# Designing a minibinder against a bacterial HepT-like domain-containing protein

Target sequence: MNGAVQRLRAEVQSDRRAIDALVAELRELGLGPAASAGDLARAAVALHHAYSAFESIMLRVARQLEGEPPDGPDWHLTLLESMGLALEGIRDPLWSSRVIAGLRRLMAFRHFFRHAYTVPLDGERLSELREGLLEIHAIASEDLDHLDAFLQALAEPPGSSSD

Starting binder sequence: SDLSELDEEELDFLRGTFEQLQRFAKQVKAETDTAEKIEKYKVLIELLDYIIKLLNSFANPEAPEVQALKAEVEALKAEAEAELAEAQQ

Folding the sequences together gives this model.
Amino acid sequence: MNGAVQRLRAEVQSDRRAIDALVAELRELGLGPAASAGDLARAAVALHHAYSAFESIMLRVARQLEGEPPDGPDWHLTLLESMGLALEGIRDPLWSSRVIAGLRRLMAFRHFFRHAYTVPLDGERLSELREGLLEIHAIASEDLDHLDAFLQALAEPPGSSSD
Amino acid sequence: SDLSELDEEELDFLRGTFEQLQRFAKQVKAETDTAEKIEKYKVLIELLDYIIKLLNSFANPEAPEVQALKAEVEALKAEAEAELAEAQQ
């Protein structure tokens, strides 16, 4: 019990570090009208990996706290939407509404990224996605701090009052 | 308004994405390689279907702005389906 919760905390922190590194990389890329094909490709990969890291966190939370992650053809959307809801007796919402909104756009991009060899990458869409991710990054960090505090409390054994 | 500020932002993003796919559709229509044309229309239809799925997942999918974009997306999808069918003959 405590070991599984402490493992979840460590795994979430690992995914957070991955997101932080990807955000740092994205800040350095030029995505204006003169952006090179190489910079567009690097941005697309980084955005895709950032969404994958956010999704990894959500899957870990679902598996460890809720038991069974969603399945079926719409499971990505179902998972994301569920993380904006309080699950009574289990957890508060993981994400604030602005983080949910930003992640919905990144999730939509995942479908386009899978087809990047067919549908050319659009610098304007990539710039909007980067801007959205940068906007939500600090908010998501605060949301994850709240999750970590909850997990820390959950891992503590029930104590007796000394008073 | 029938849409929250966050839903309006997502709708604007999806409109820009749709406009990108409209430009892509023009390129596909001009494609001379039949195998490439078929593959590109299949991808276009898949992506348009995904936009429709996202529009249907709005808190208020019946909002006039959402329905207006959905109708445009459905029209392009129908055109792409007709072009795909013709290319496969």

All the structures here, and every gain, loss or unchanged outcome, were computed rather than measured.

## Around target Phe112 and Arg125

The first mutant changed binder leucine 21 to arginine and phenylalanine 24 to histidine, and it was a far poorer predicted binder than the starting design, our baseline. On the binder's first helix, Leu21 had rested against target Phe112, and Phe24 against target Thr118, Val119 and Pro120. Their replacements only grazed this patch, and binder Gln20 lost its hydrogen bond to the target Pro120 backbone. Polar side chains probably suited this largely nonpolar surface badly.

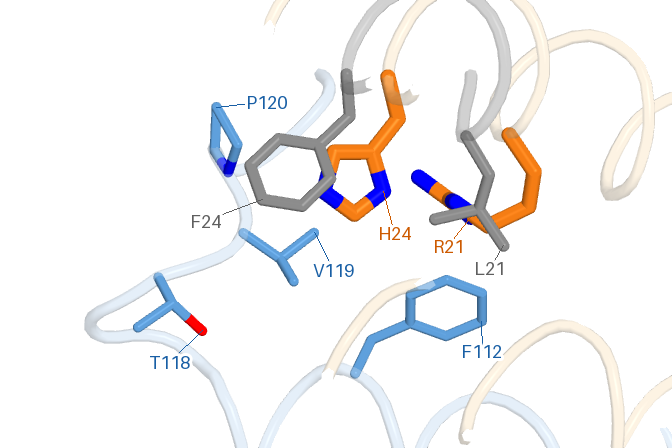
Leucine 21 to arginine and phenylalanine 24 to histidine, with old side chains gray, new ones orange, and target Phe112, Thr118, Val119 and Pro120 blue. Here and below, any dashes link polar atoms that lie close in one sampled model; the text goes by what most predictions agree on, which may be fewer bonds.

Changing phenylalanine 13 to valine together with threonine 17 to phenylalanine was expected to hurt. The new ring at 17 reached beyond target Phe112 to Phe109, Leu121, Leu129 and their neighbours, while the smaller Val13 let go of target Leu129. Wider contact at one position did not make a better design.

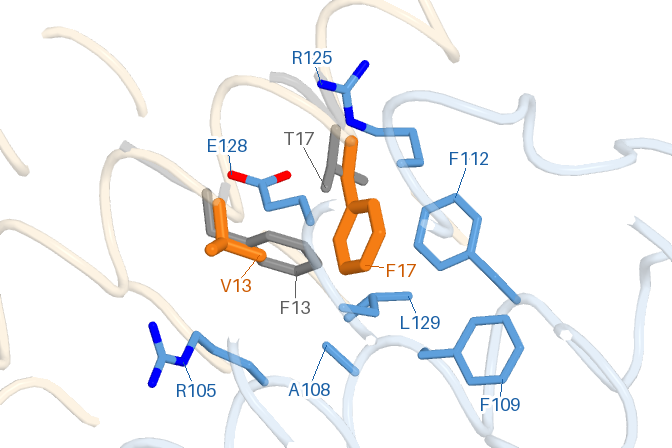
Phenylalanine 13 to valine and threonine 17 to phenylalanine, near target Arg105, Phe109, Phe112 and Leu129.

Phenylalanine 13 to aspartate, on its own, gave a poorer predicted binder. Aspartate formed salt bridges with target Arg105 and Arg125, but it gave up the ring's packing against target Glu128 and Leu129 and put a negative charge near that glutamate. The charge pairs apparently could not make up for this.

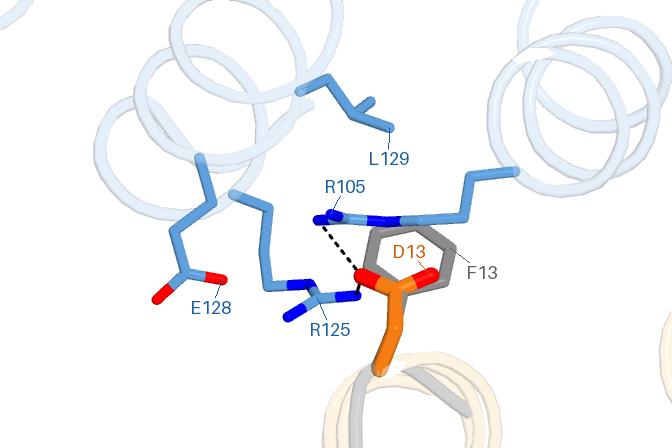
Phenylalanine 13 to aspartate, among target Arg105, Arg125, Glu128 and Leu129.

## Along the binder's second helix

The next mutant combined glycine 16 to asparagine, arginine 23 to methionine and leucine 47 to phenylalanine, and was expected to hurt badly. In the baseline, the Gly16 backbone hydrogen-bonded to target Arg125, Arg23 paired with target Asp122, and Leu47, on the second helix, lay against target His111, Phe112 and His115. The mutant could not be placed reliably on the target, so its contacts offered no explanation.

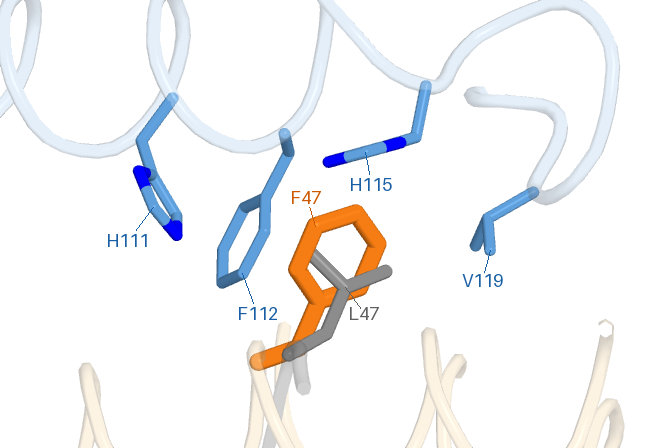
Leucine 47 to phenylalanine, with target His111, Phe112, His115 and Val119.

Valine 43 to tyrosine made a poorer predicted binder. Tyrosine kept valine's contacts with target His115 and Thr118 and added a hydrogen bond to the target Phe112 backbone. However, binder Leu21 lost its packing against that phenylalanine, so the bulky ring may have disturbed the fit nearby.

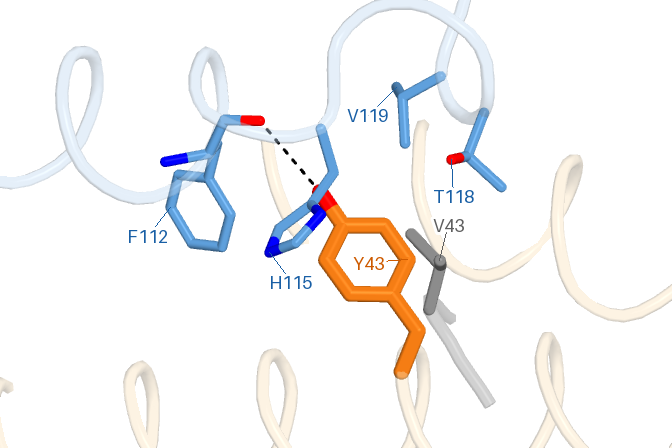
Valine 43 to tyrosine, beside target Phe112, His115 and Thr118.

Lysine 53 to tyrosine was expected to help. Lysine had formed a salt bridge with Asp74, in a target loop, whereas tyrosine lay against both that residue and target Leu77. Covering nonpolar surface was plausibly worth more here than the charge pair. This mutant became the baseline.

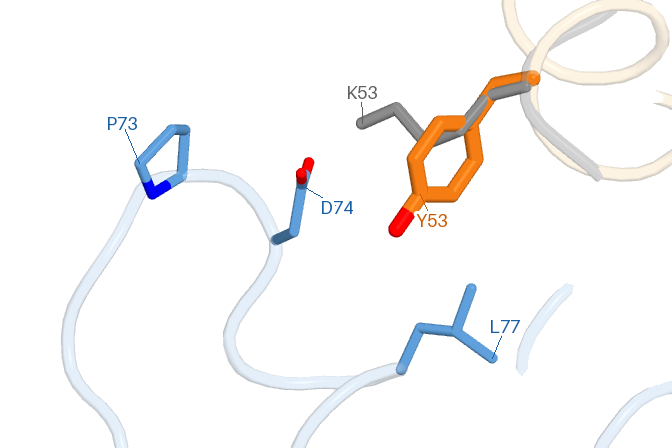
Lysine 53 to tyrosine, beside target Pro73, Asp74 and Leu77.

## The patches at target Arg104 and Thr118

Glutamate 10 to phenylalanine came with valine 43 to isoleucine, and the result was a better predicted binder. Glu10 had paired with target Arg104. The ring instead packed against target Arg104 and Arg105, whose long chains and flat charged groups can accommodate aromatics, while binder Asp7 took over the salt bridge. Ile43 kept valine's partners. Both substitutions went into the baseline.

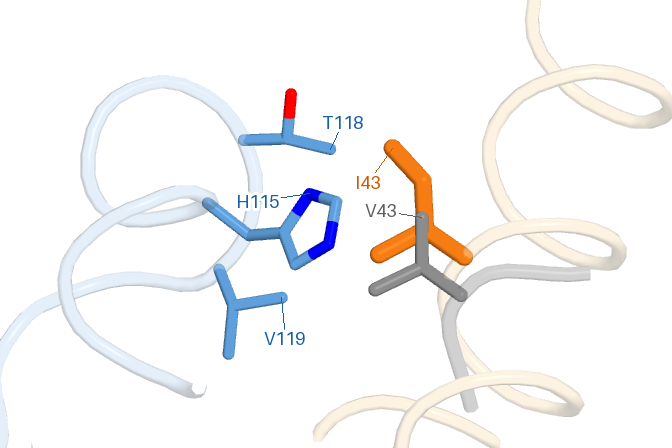
Valine 43 to isoleucine, with target His115, Thr118 and Val119.

Together, glutamate 19 to lysine, phenylalanine 24 to tyrosine and leucine 54 to asparagine were expected to hurt. Position 19 had no lasting target contact before or after, and Tyr24 kept the same partners as phenylalanine. Position 54 went from brushing target Met107 and Ala108 to brushing target Arg104. These contacts did not explain the decline.

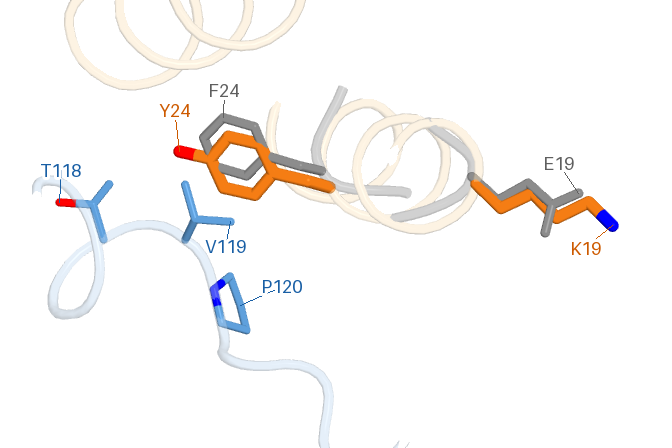
Phenylalanine 24 to tyrosine and glutamate 19 to lysine, with target Thr118, Val119 and Pro120.

When phenylalanine 24 to tyrosine and leucine 54 to asparagine were joined by tyrosine 50 to aspartate, predicted binding was about unchanged. Tyr24 lost target Thr118. Asp50 hydrogen-bonded to target His111 but gave up the ring's contacts with target Ala108 and Phe112, while binder Asn54 and Phe10 settled against that alanine. Gains and losses may have cancelled, and the baseline stayed.

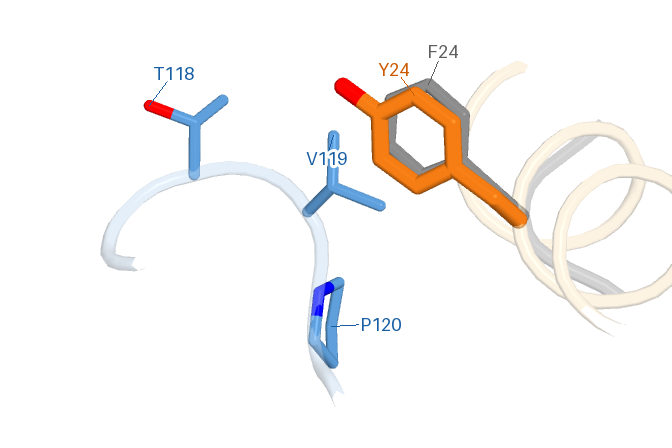
Phenylalanine 24 to tyrosine, beside target Thr118, Val119 and Pro120.

A mutant carrying glutamate 9 to tyrosine, phenylalanine 10 to methionine and glycine 16 to isoleucine was a far poorer predicted binder. Position 9 traded its salt bridge with target Arg98 for contacts with target Ala101 and Arg105, and Met10 kept the ring's partners. Ile16 lost glycine's backbone hydrogen bond to target Arg125, and binder Leu21 came away from target Phe112. No single substitution could be blamed.

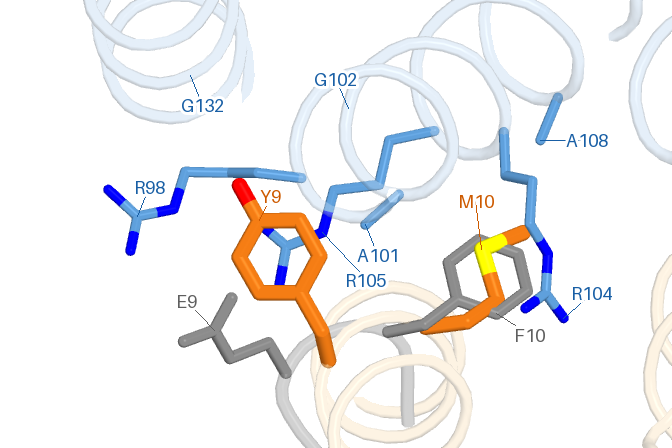
Glutamate 9 to tyrosine and phenylalanine 10 to methionine, near target Arg98, Ala101, Arg104 and Arg105.

Returning phenylalanine 10 to glutamate was expected to hurt. Glutamate regained its salt bridge with target Arg104, but binder Asp7 lost its own, and position 10 no longer lay against target Arg105. Because Ile43 stayed in place, this reversal showed that the ring itself contributed, probably by adding packing while Asp7 supplied the charge.

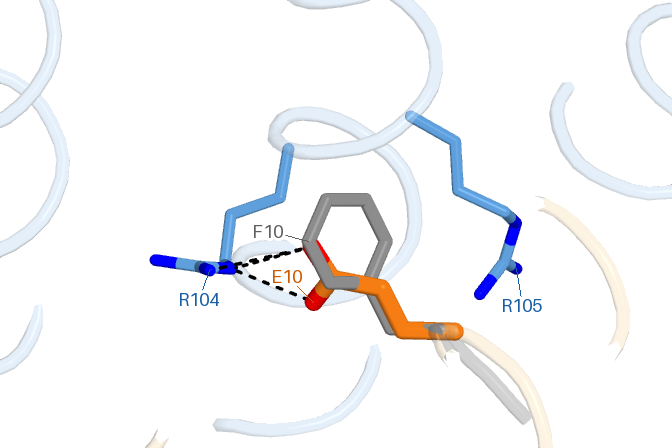
Phenylalanine 10 to glutamate, beside target Arg104 and Arg105.

## Near target Asp122 and His111

Glutamate 9 to aspartate, paired with glutamine 20 to arginine, produced a much poorer predicted binder. The salt bridge from position 9 moved from target Arg98 to Arg105. Arg20 paired with target Asp122 but lacked glutamine's hydrogen bond to the target Pro120 backbone. These exchanges looked chemically reasonable and left so large a drop unexplained.

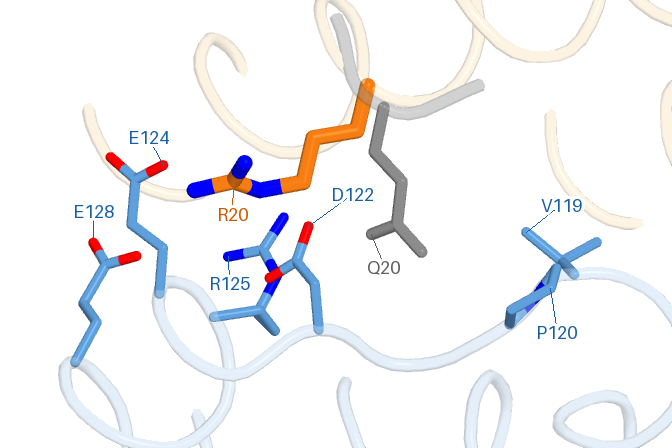
Glutamine 20 to arginine, near target Pro120, Asp122 and Arg125.

Taken alone, tyrosine 50 to aspartate was expected to hurt. Aspartate again hydrogen-bonded to target His111 and lost target Ala108 and Phe112, suggesting that the ring's broader coverage mattered. In the earlier neutral mutant, Tyr24, Asn54 or both had apparently offset this cost.

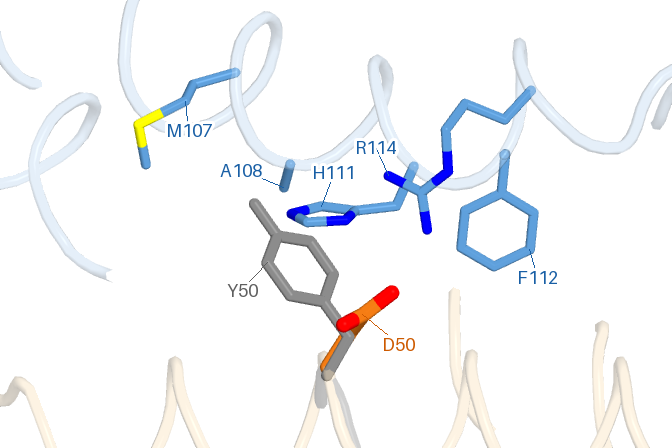
Tyrosine 50 to aspartate, with target Ala108, His111 and Phe112.

With glycine 16 to tyrosine, the design was a poorer predicted binder. The ring lay against target Arg125 and hydrogen-bonded to target Asp122, but the backbone bond to that arginine disappeared, as did the packing of binder Gln20 against that aspartate. Isoleucine had lost the same backbone bond, so glycine's small size may have allowed a closer approach.

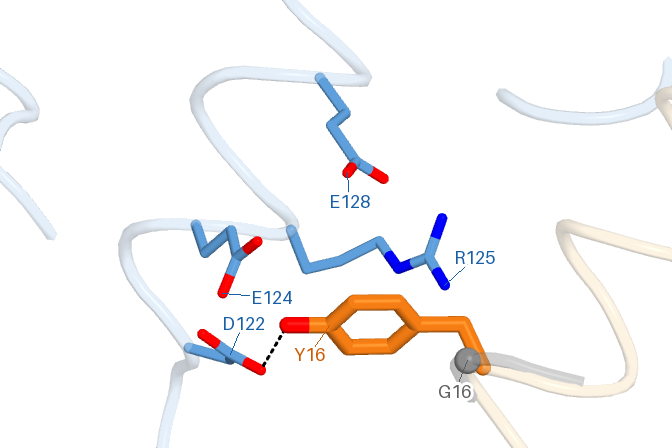
Glycine 16 to tyrosine, near target Asp122, Glu124, Arg125 and Glu128.

## Along the binder's first helix

Leucine 6 to phenylalanine, threonine 17 to asparagine and leucine 54 to asparagine were expected to help as a group. Phe6 kept leucine's contacts with target Ser97, Arg98 and Ala101. Asn17 retained target Phe112, reached target Phe109 and hydrogen-bonded to target Arg125. On the second helix, Asn54 sat against target Ala108, which leucine had only skimmed in the baseline. The credit could not be divided, and all three substitutions were carried forward.

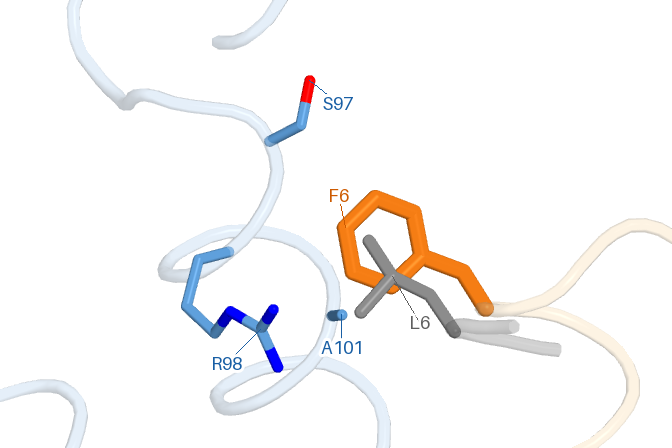
Leucine 6 to phenylalanine, beside target Ser97, Arg98 and Ala101.

Against this new baseline, asparagine 17 to phenylalanine gave a poorer predicted binder. The ring touched target Phe112, Leu121 and Arg125 but could not make asparagine's hydrogen bond. Both it and binder Phe13 lost target Phe109, and Phe13 also lost target Arg125. A large side chain here seemed to compete with its neighbour one helical turn away.

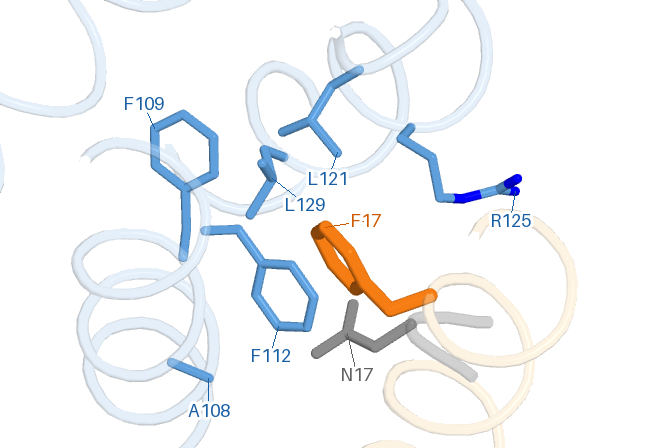
Asparagine 17 to phenylalanine, among target Phe109, Phe112, Leu121 and Arg125.

The combination of asparagine 17 to aspartate, phenylalanine 24 to proline and isoleucine 43 to valine was expected to hurt. Asp17 kept its packing and formed a salt bridge with target Arg125, while Val43 held the same partners as before. Pro24 retained only target Val119, and binder Arg23 lost its salt bridge with target Asp122. Proline, which tends to disrupt helices, was a plausible but unproven cause.

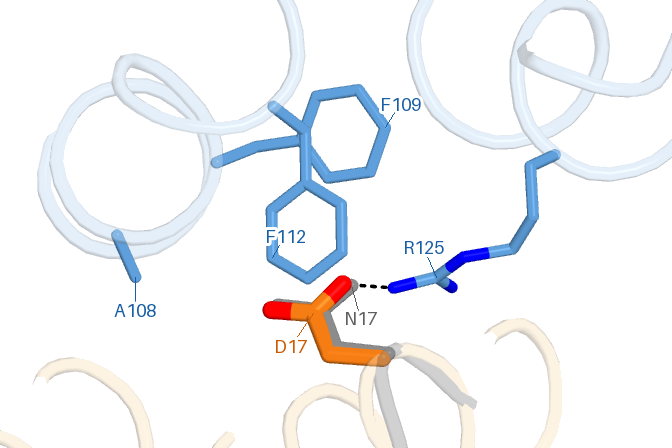
Asparagine 17 to aspartate, with target Phe109, Phe112 and Arg125.

Changing phenylalanine 13 to glutamine and glutamine 20 to alanine left a poorer predicted binder. Gln13 kept target Arg105 but lost target Phe109, Arg125 and Leu129. Ala20 no longer reached target Phe112 or Leu121, and binder Asn17 lost its hydrogen bond to target Arg125. The pair probably stripped too much packing from this region.

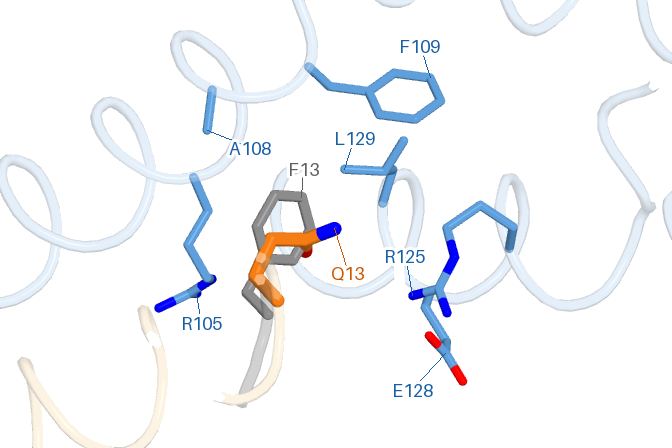
Phenylalanine 13 to glutamine, near target Arg105, Phe109, Arg125 and Leu129.

## The whole interface

The best design carried leucine 6 to phenylalanine, glutamate 10 to phenylalanine, threonine 17 to asparagine, valine 43 to isoleucine, lysine 53 to tyrosine and leucine 54 to asparagine. It was a far better predicted binder than the start, with a confidently modelled interface.

Final binder sequence: SDLSEFDEEFLDFLRGNFEQLQRFAKQVKAETDTAEKIEKYKILIELLDYIIYNLNSFANPEAPEVQALKAEVEALKAEAEAELAEAQQ

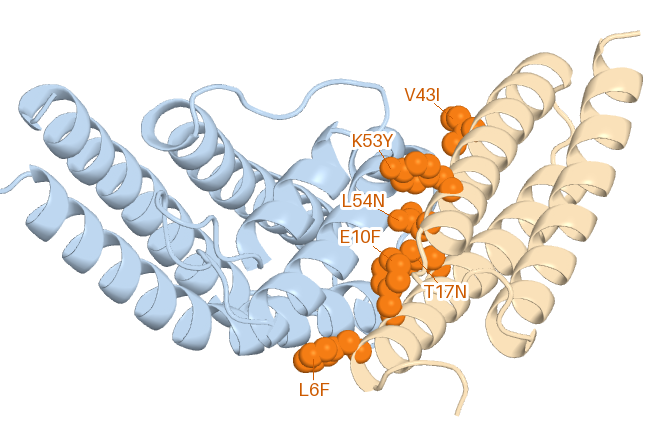
The final complex, with the target pale blue, the binder pale orange and the side chains that differ from the start as orange spheres.

So what did this target want? The predictions favored aromatic side chains at binder positions 10, 13, 50 and 53, each supported by a single-substitution comparison. Phe10 covered target Arg104 and Arg105, Phe13 reached target Phe109 and Leu129, Tyr50 lay over target Ala108 and His111, and Tyr53 met target Asp74. Near target Arg125, they favored compact binder residues able to hydrogen-bond: glycine at 16, through its backbone, and asparagine over phenylalanine at 17.

The favored design also kept nonpolar Leu21, Phe24, Ile43 and Leu47 against the target stretch from His111 to Pro120, with salt bridges from binder Asp7, Glu9, Arg23 and Glu46 around the interface, although most of these positions were never varied alone. The predictions argued against bulky rings at 16, 17 and 43 and, less certainly, against arginine at 20 or 21 and histidine or proline at 24. Above all, they favored keeping a well-placed ring over trading it for a salt bridge, even beside a charged target residue.